The target was a bacterial NUDIX domain-containing protein, possibly one domain of it: MAEKVYGFVLRDGEEERELLVFEHAGIPEAGLQVPGGTVEVGETPLQAVSREVLEESGLPLGGWEAATTFEANGQLWRCYVTTPAMVLPDTWRCEPLGPERAQGLRFEYRWTPLEGGDELAGAQEEARRAVAAFVAGRGG

The starting binder was an antibody Fv: VH: EVQLQQSGTVLARPGTSVKMSCKASGYTFTSDYMHWVKQRPGQGLEWIGSIYTSNGTSNYKQKFKGKAKLTAVTSASTAYMEVNSLTNEDSAVYYCTRDDFLSKSEYWGQGTLVTVSA VL: DIQMTQTTSSLSASLGDRVTIGCRASQDITMILNWYQQKPDGAVRLLIYYADRLQSGVPSRFSGSGSGTHFSLTISNLEQEDIGTYFCHQYVDLPYTFGSGTKLEIK

A model of the two together, with the target as the first chain:
Amino acid sequence: MAEKVYGFVLRDGEEERELLVFEHAGIPEAGLQVPGGTVEVGETPLQAVSREVLEESGLPLGGWEAATTFEANGQLWRCYVTTPAMVLPDTWRCEPLGPERAQGLRFEYRWTPLEGGDELAGAQEEARRAVAAFVAGRGG
Amino acid sequence: EVQLQQSGTVLARPGTSVKMSCKASGYTFTSDYMHWVKQRPGQGLEWIGSIYTSNGTSNYKQKFKGKAKLTAVTSASTAYMEVNSLTNEDSAVYYCTRDDFLSKSEYWGQGTLVTVSA
Amino acid sequence: DIQMTQTTSSLSASLGDRVTIGCRASQDITMILNWYQQKPDGAVRLLIYYADRLQSGVPSRFSGSGSGTHFSLTISNLEQEDIGTYFCHQYVDLPYTFGSGTKLEIK
């Protein structure tokens, strides 16, 4: 069974906690997403979330905490959260890394409120709500 | 072309401070990190800390907290490092390096030699 | 702190040789690792980023491999200009750390 990981990168905004999200340049129907992907053979979920976030956003982040795990689309989804100490840009464009060549896709990164912001695509919105509950449960 | 030009060699007395500079040219530095690296004679590279140039947010290796102070002046495209309470252990070459993960660009200054002697 | 270990401190090889320099991390750093070259005059440049990606302007005879805790830098068809010291460097977690370096000499 395929395992998927998703990286929820948080920062403390002026008024509220914010979540890092991206859009596919020129493909609005793909919706708003967080970086993630399939755990590969021989790879741990932590290795996978670090790799996917690096490949899809350019950010070399650690400090991942398991927030929720659930089934979606016949897959096991493992959602991790981090609030890095490093200052991250407000927006940027990323050509995702690939083994031999870019797929021609470009991701445009920005921040949205963790709660009350724009809705994420498909089952990722369910993941966002679970992550938000997890973060709130830790003291709020 | 992108270039980091560091200030010149410093000969200093123990107990004093030195402030060295790293001036960027060939780009406008506003939203990236400047890192500082120490190399004692005949030894390897040691990361000191980093500063986010637009807002001055800094991170330091623990041994350098209180010892080194990083600042940046974005209008002058210049980052600075001040090392206080100098001892012989501070005699080293100090490098600045610009790190921009997003564009995969990285540049190193030529190094500043600091020699501390009585 | 994540320790980066380069067990070979110096290496001697001939022009045209293929050399491999190893690096180990004390914990899993995935592939968030750079390789640097320091020339004898002290100049430092990035060769490889993300463990296996060639930096722009670096000759293709340089290549990187590995993930997790074991990494290698390979130099094929060694040239005189390749004299220097090679450092691995992790940038996944603070404080960022370097290996102790491997000095390459050409006999």

The site on the target combined a helical face (L46, Q47, S50, R51, L54 and S57), the glycine-rich loop from G58 to W64, and a largely hydrophobic loop from A85 to P89. At the start, heavy-chain Y33, Y52, T57 and F101 gathered around target M86 and V87, while heavy-chain L102 reached target W92. Light-chain T30 and Y50 lay against the helix, and light-chain I32 and Y91 met target P60.

Residues are numbered sequentially along each chain, not by an antibody scheme. All structures and outcomes here were computed, and no affinity was measured.

## Design 1: heavy-chain 101

Heavy-chain F101→N replaced a CDR-H3 ring that rested on target P60 and M86. Predicted affinity fell, and the starting design remained the running best.

The variant could not be placed reliably on the target. A small polar amide was probably a poor substitute for a phenyl ring between two nonpolar side chains.

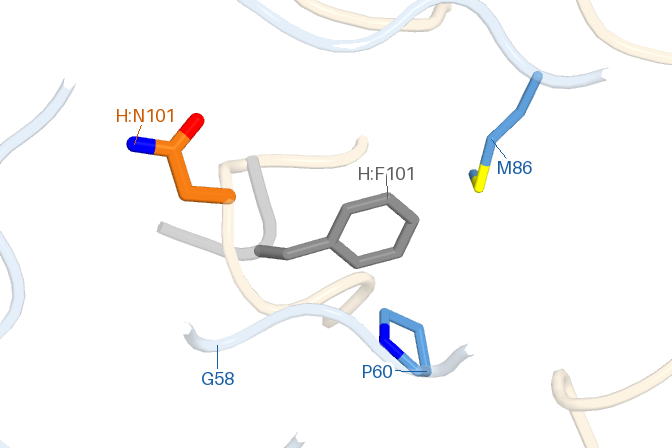
Heavy-chain F101→N is overlaid near target G58, P60 and M86, with the old side chain gray, the new one orange and target residues blue. Throughout, dashed lines are the polar contacts of just the one model drawn; the text counts only contacts that most of the models share.

## Design 2: heavy-chain 102, light-chain 32 and 92

This design combined heavy-chain L102→F with light-chain I32→N and V92→A. L102 had contacted target W92, I32 had lain against target P60, and V92 had grazed target G62. Predicted binding was much weaker, and none of the substitutions was kept.

No dependable binding mode emerged. Putting a polar group beside target P60 may have been costly, but the three effects could not be separated.

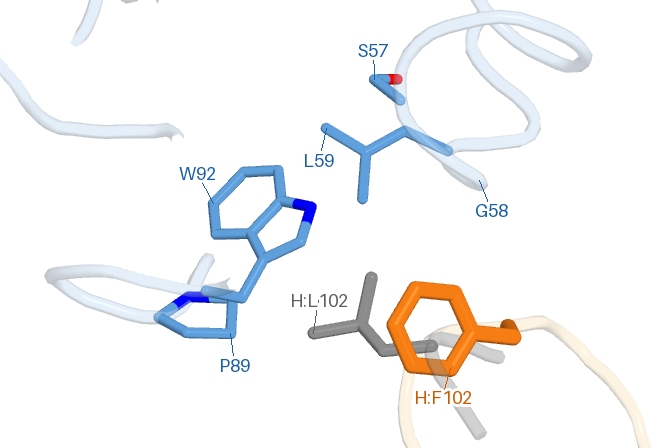
Heavy-chain L102→F is overlaid near target S57, G58, L59, P89 and W92.

## Design 3: heavy-chain 33 and 102, light-chain 96

Heavy-chain Y33→M and L102→T came with light-chain Y96→L. Y33 had pressed against target M86 and hydrogen-bonded to the backbone of V87. L102 had met target W92, and Y96 had only brushed target M86. Computed binding went down sharply, leaving the starting design as the running best.

The modelled complex was again uncertain. Methionine cannot reproduce tyrosine's hydroxyl bond, which made Y33→M a plausible cause, although the other substitutions also removed bulk.

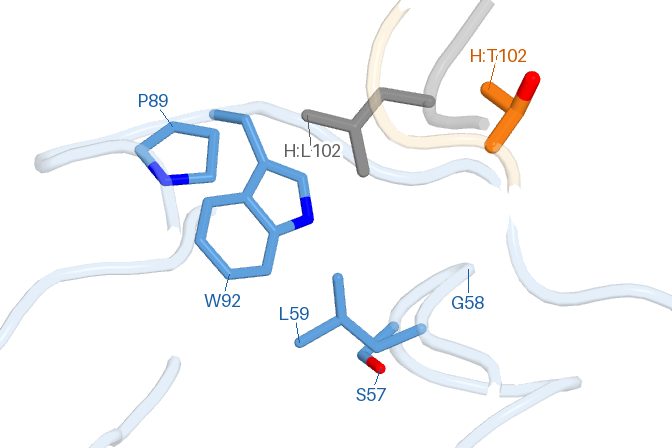
Heavy-chain L102→T is overlaid beside target G58, L59, P89 and W92.

## Design 4: heavy-chain 104, light-chain 55 and 91

The substitutions were heavy-chain K104→Q and light-chain Q55→H and Y91→F. K104 had skimmed target G58, Q55 had made no lasting contact, and Y91 had leaned on target P60. Predicted binding was essentially unchanged, so the running best stood.

F91 kept the contact with P60, suggesting that the hydroxyl was dispensable. Neither Q104 nor H55 engaged the target consistently. Light-chain M31 picked up a contact with target S50, with no evident net benefit.

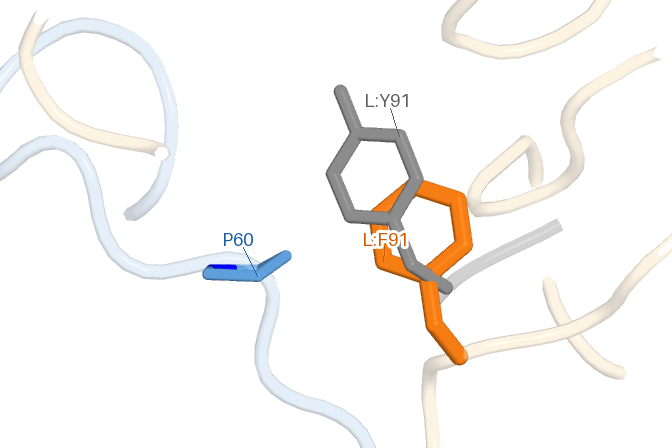
Light-chain Y91→F is shown next to target P60.

## Design 5: light-chain 31 and 92

Light-chain M31→F and V92→Y introduced rings into CDR-L1 and CDR-L3. In the running best, M31 had no persistent target contact and V92 only just reached target G62. Predicted affinity rose greatly, and this design became the running best.

F31 lay across target S50, R51 and L54. Y92 covered target G62, G63 and W64, with a backbone-to-backbone hydrogen bond to G63 and another bond to the backbone of W64. Glycines leave the main chain exposed, which probably suited a flat ring with a polar tip.

Light-chain D28, Y50 and D93 gained contacts with target L46, P60 and G63, respectively. Heavy-chain L102 left target W92, and light-chain Y91 left target P60. Both new rings filled underused positions, and the gain belonged to the pair.

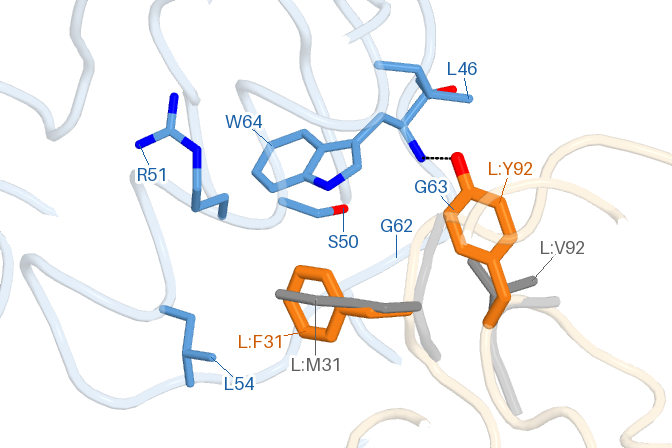
Light-chain V92→Y and M31→F are overlaid among target S50, R51, L54, G62, G63 and W64.

## Design 6: light-chain 32

Light-chain I32→L changed the branching of a side chain that now sat against target L61. Predicted binding was stronger, and L32 was carried into the new running best.

Leucine touched both P60 and L61. Moving the branch one carbon farther from the backbone apparently fitted this nonpolar patch better, with no change in size.

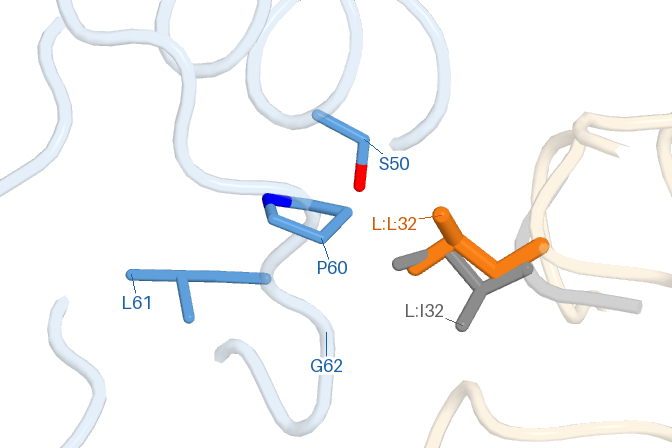
Light-chain I32→L is shown with target S50, P60, L61 and G62.

## Design 7: light-chain 50 and 92

Light-chain Y50→H was paired with Y92→Q. Y50 had bridged target L54 and P60, while Y92 had covered and hydrogen-bonded to the G62–W64 stretch. Predicted affinity was far lower, and design 6 remained the running best.

H50 retained only L54, and Q92 only G62, without either hydrogen bond. The binder also shifted. Heavy-chain Y33 and N59 lost their bonds to the backbone of target V87 and A85, and heavy-chain Y52 moved from V87 to P89. New heavy-chain contacts with target M86 and L88 did not compensate. One or both tyrosines may have helped position the whole Fv.

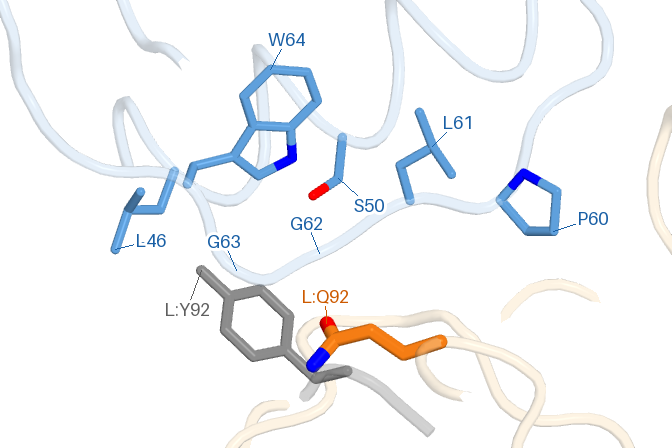
Light-chain Y92→Q is shown near target L46, G62, G63 and W64.

## Design 8: light-chain 31

Light-chain F31→N exchanged the ring lying on target S50, R51 and L54 for an amide. Computed binding went down, so F31 stayed.

N31 made only a glancing contact with S50. Heavy-chain F101 gained target L88, but light-chain D93 lost target G63 and heavy-chain N59 lost its bond to target A85. As a single substitution, this supported a role for F31 itself, probably in covering L54 and the hydrocarbon portion of R51.

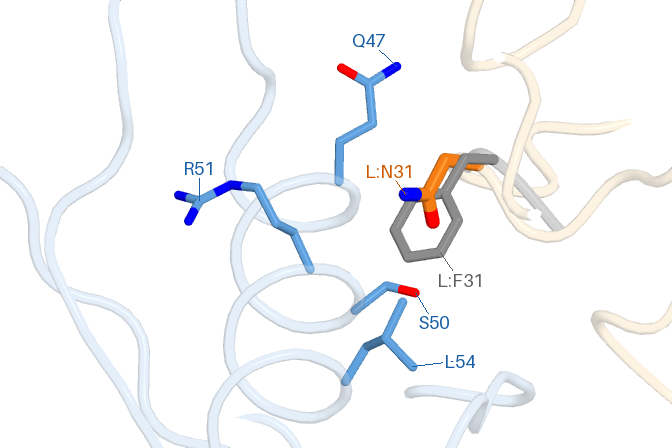
Light-chain F31→N is shown against target Q47, S50, R51 and L54.

## Design 9: heavy-chain 29, 102 and 103

Heavy-chain F29→S, L102→R and S103→F were made together. F29 and S103 had no regular contact with the target, and L102 by now only brushed target G58, L59 and P89. Predicted binding was improved, and all three entered the running best.

R102 hydrogen-bonded to the backbone of G58, F103 settled against target M86, and S29 stayed out of contact. Heavy-chain F101 traded target P60 for L88 and P89, while heavy-chain N59 lost its bond to target A85. Arginine is a good donor to exposed carbonyls, and aromatic rings pair well with methionine. Either could explain the gain, but no substitution was tested alone.

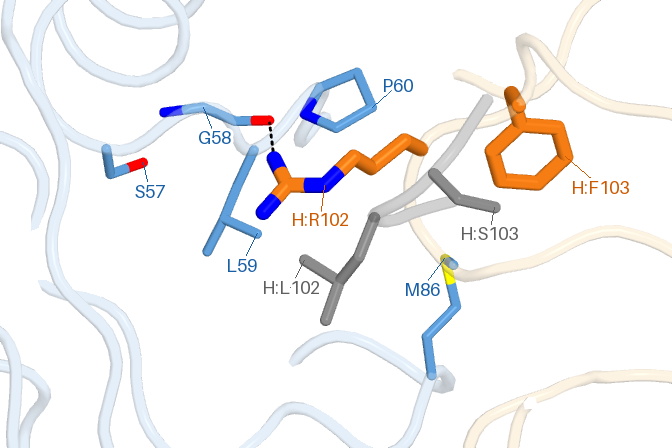
Heavy-chain L102→R and S103→F are overlaid with target G58, L59, P60 and M86.

## Design 10: heavy-chain 100

Heavy-chain D100→Y replaced a CDR-H3 aspartate in marginal contact with target M86. Predicted affinity fell, and design 9 remained the running best.

Y100 found no stable partner on the target, and neighboring F101 lost target L88. The aspartate may have supported the shape of CDR-H3, since its own target contact explained little.

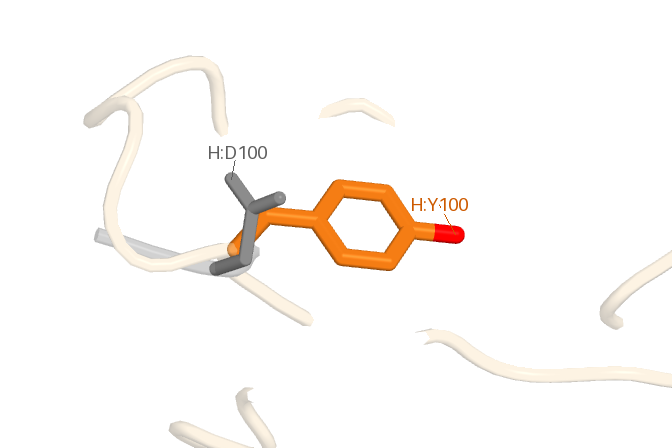
Heavy-chain D100→Y is shown with no target residue close enough to be drawn.

## Design 11: heavy-chain 100, light-chain 30

Heavy-chain D100→L accompanied light-chain T30→Q. D100 had grazed target M86, whereas T30 had nestled against target L46, Q47 and S50 and hydrogen-bonded to S50. Predicted binding was greatly reduced, and both substitutions were dropped.

The prediction did not settle on a trustworthy complex. Glutamine may have been too long for threonine's close fit to the helix, though losing D100 could also have contributed.

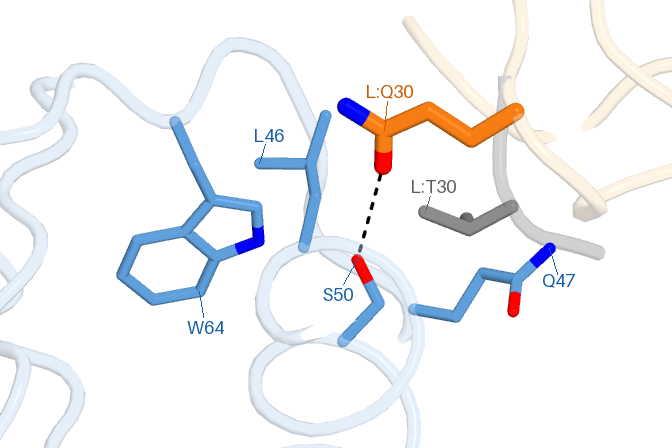
Light-chain T30→Q is shown beside target L46, Q47, S50 and W64.

## Design 12: heavy-chain 100, light-chain 32

Heavy-chain D100→W was combined with light-chain L32→R. The aspartate had lain at the fringe of target M86, and the leucine against target P60 and L61. Computed binding went down steeply, leaving the running best unchanged.

The binder's placement was too uncertain to assign contacts. A long, charged side chain probably suited the P60–L61 patch poorly, and tryptophan may also have disturbed CDR-H3.

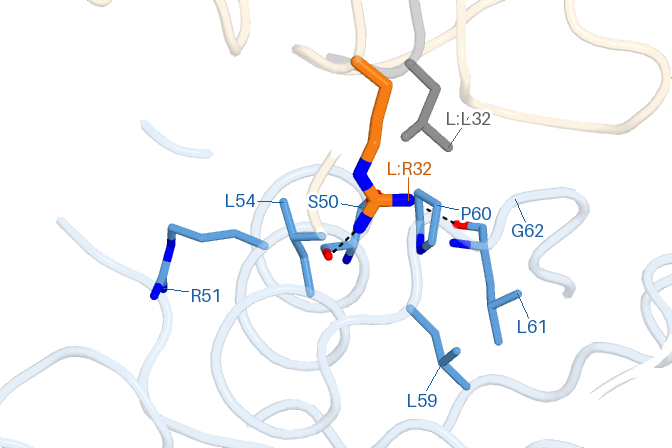
Light-chain L32→R is shown among target L54, L59, P60, L61 and G62.

## Design 13: heavy-chain 102, light-chain 31 and 92

Heavy-chain R102→L restored the original leucine, alongside light-chain F31→Y and Y92→N. R102 had bonded to target G58, and F31 had covered target S50, R51 and L54. Y92 had spanned target L46 and G62–W64, with its two hydrogen bonds. Predicted binding was weaker, so design 9 was retained.

L102 only skimmed target G58 and P60. Y31 hydrogen-bonded to target E43 and touched Q47 and R51, leaving S50 and L54. N92 kept just the main-chain bond to target G63, which needs no particular side chain. Light-chain Y50 gained bonds to target S50, but light-chain L32, D93 and L94 lost target L61, G63 and A85, respectively. The new polar contacts apparently did not make up for the lost packing and bonds.

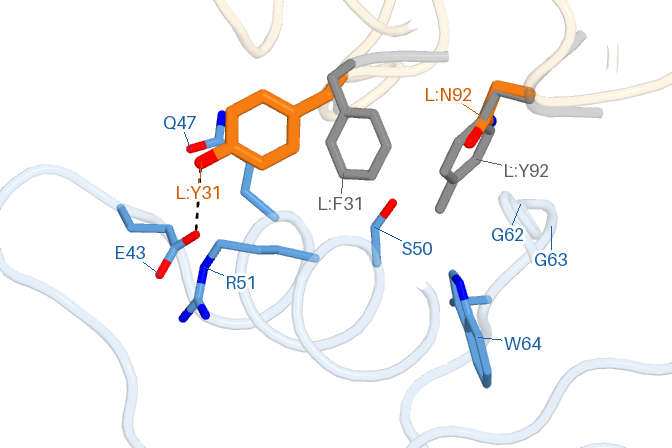
Light-chain F31→Y and Y92→N are shown with target E43, Q47, R51, G62, G63 and W64.

## Design 14: heavy-chain 33, light-chain 92

Heavy-chain Y33→Q and light-chain Y92→K replaced two tyrosines. Y33 had rested on target M86 and bonded to the backbone of A85 and V87, while Y92 had held target L46 and G62–W64. Predicted affinity was much lower, and neither substitution was carried forward.

No credible binding arrangement was found. Flexible side chains probably could not match the rings' combination of broad packing and fixed hydrogen-bond geometry, but the loss could not be assigned to either position.

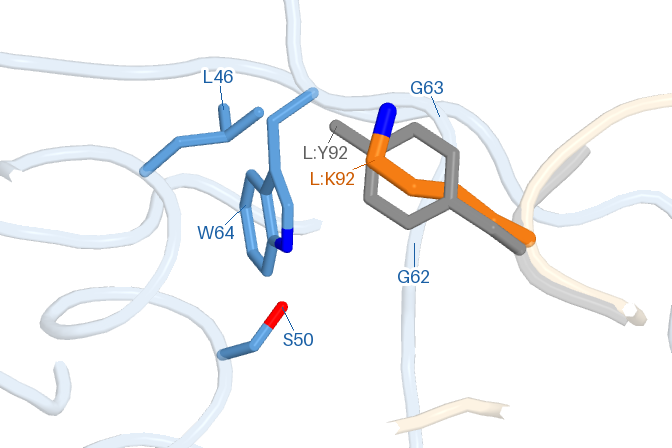
Light-chain Y92→K is overlaid near target L46, G62, G63 and W64.

## What the predictions favored

Design 9 was the best overall, with a confidently modelled interface and far stronger predicted binding than the start. It carried heavy-chain F29→S, L102→R and S103→F, and light-chain M31→F, I32→L and V92→Y.

Its sequence was: VH: EVQLQQSGTVLARPGTSVKMSCKASGYTSTSDYMHWVKQRPGQGLEWIGSIYTSNGTSNYKQKFKGKAKLTAVTSASTAYMEVNSLTNEDSAVYYCTRDDFRFKSEYWGQGTLVTVSA VL: DIQMTQTTSSLSASLGDRVTIGCRASQDITFLLNWYQQKPDGAVRLLIYYADRLQSGVPSRFSGSGSGTHFSLTISNLEQEDIGTYFCHQYYDLPYTFGSGTKLEIK

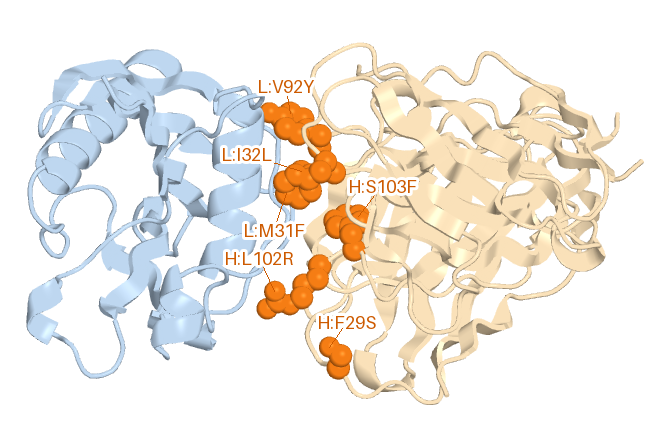
The whole final complex is shown with the target pale blue, the binder pale orange and the side chains that differ from the start as orange spheres.

On the light chain, the predictions favored phenylalanine at 31 across the target helix, leucine at 32 against target P60 and L61, and tyrosine at 92 along target G62–W64. Single substitutions supported the first two, while the case for Y92 came from combinations. Compact T30 and aromatic Y50 completed the cover of the helix.

On the heavy chain, they favored aromatic residues around target M86–P89: Y33 for packing and backbone hydrogen bonds, Y52 against V87, and F101 for broad nonpolar contact. R102, bonding to target G58, and F103, on target M86, were favored only as part of a group with S29, which had no evident interface role.

The predictions argued against trading these contact rings for small or flexible polar residues, and against polar or charged side chains at light-chain 32, though those were tried only in combinations. They also favored keeping heavy-chain D100: despite its slight contact with the target, every design that replaced it had lower predicted affinity.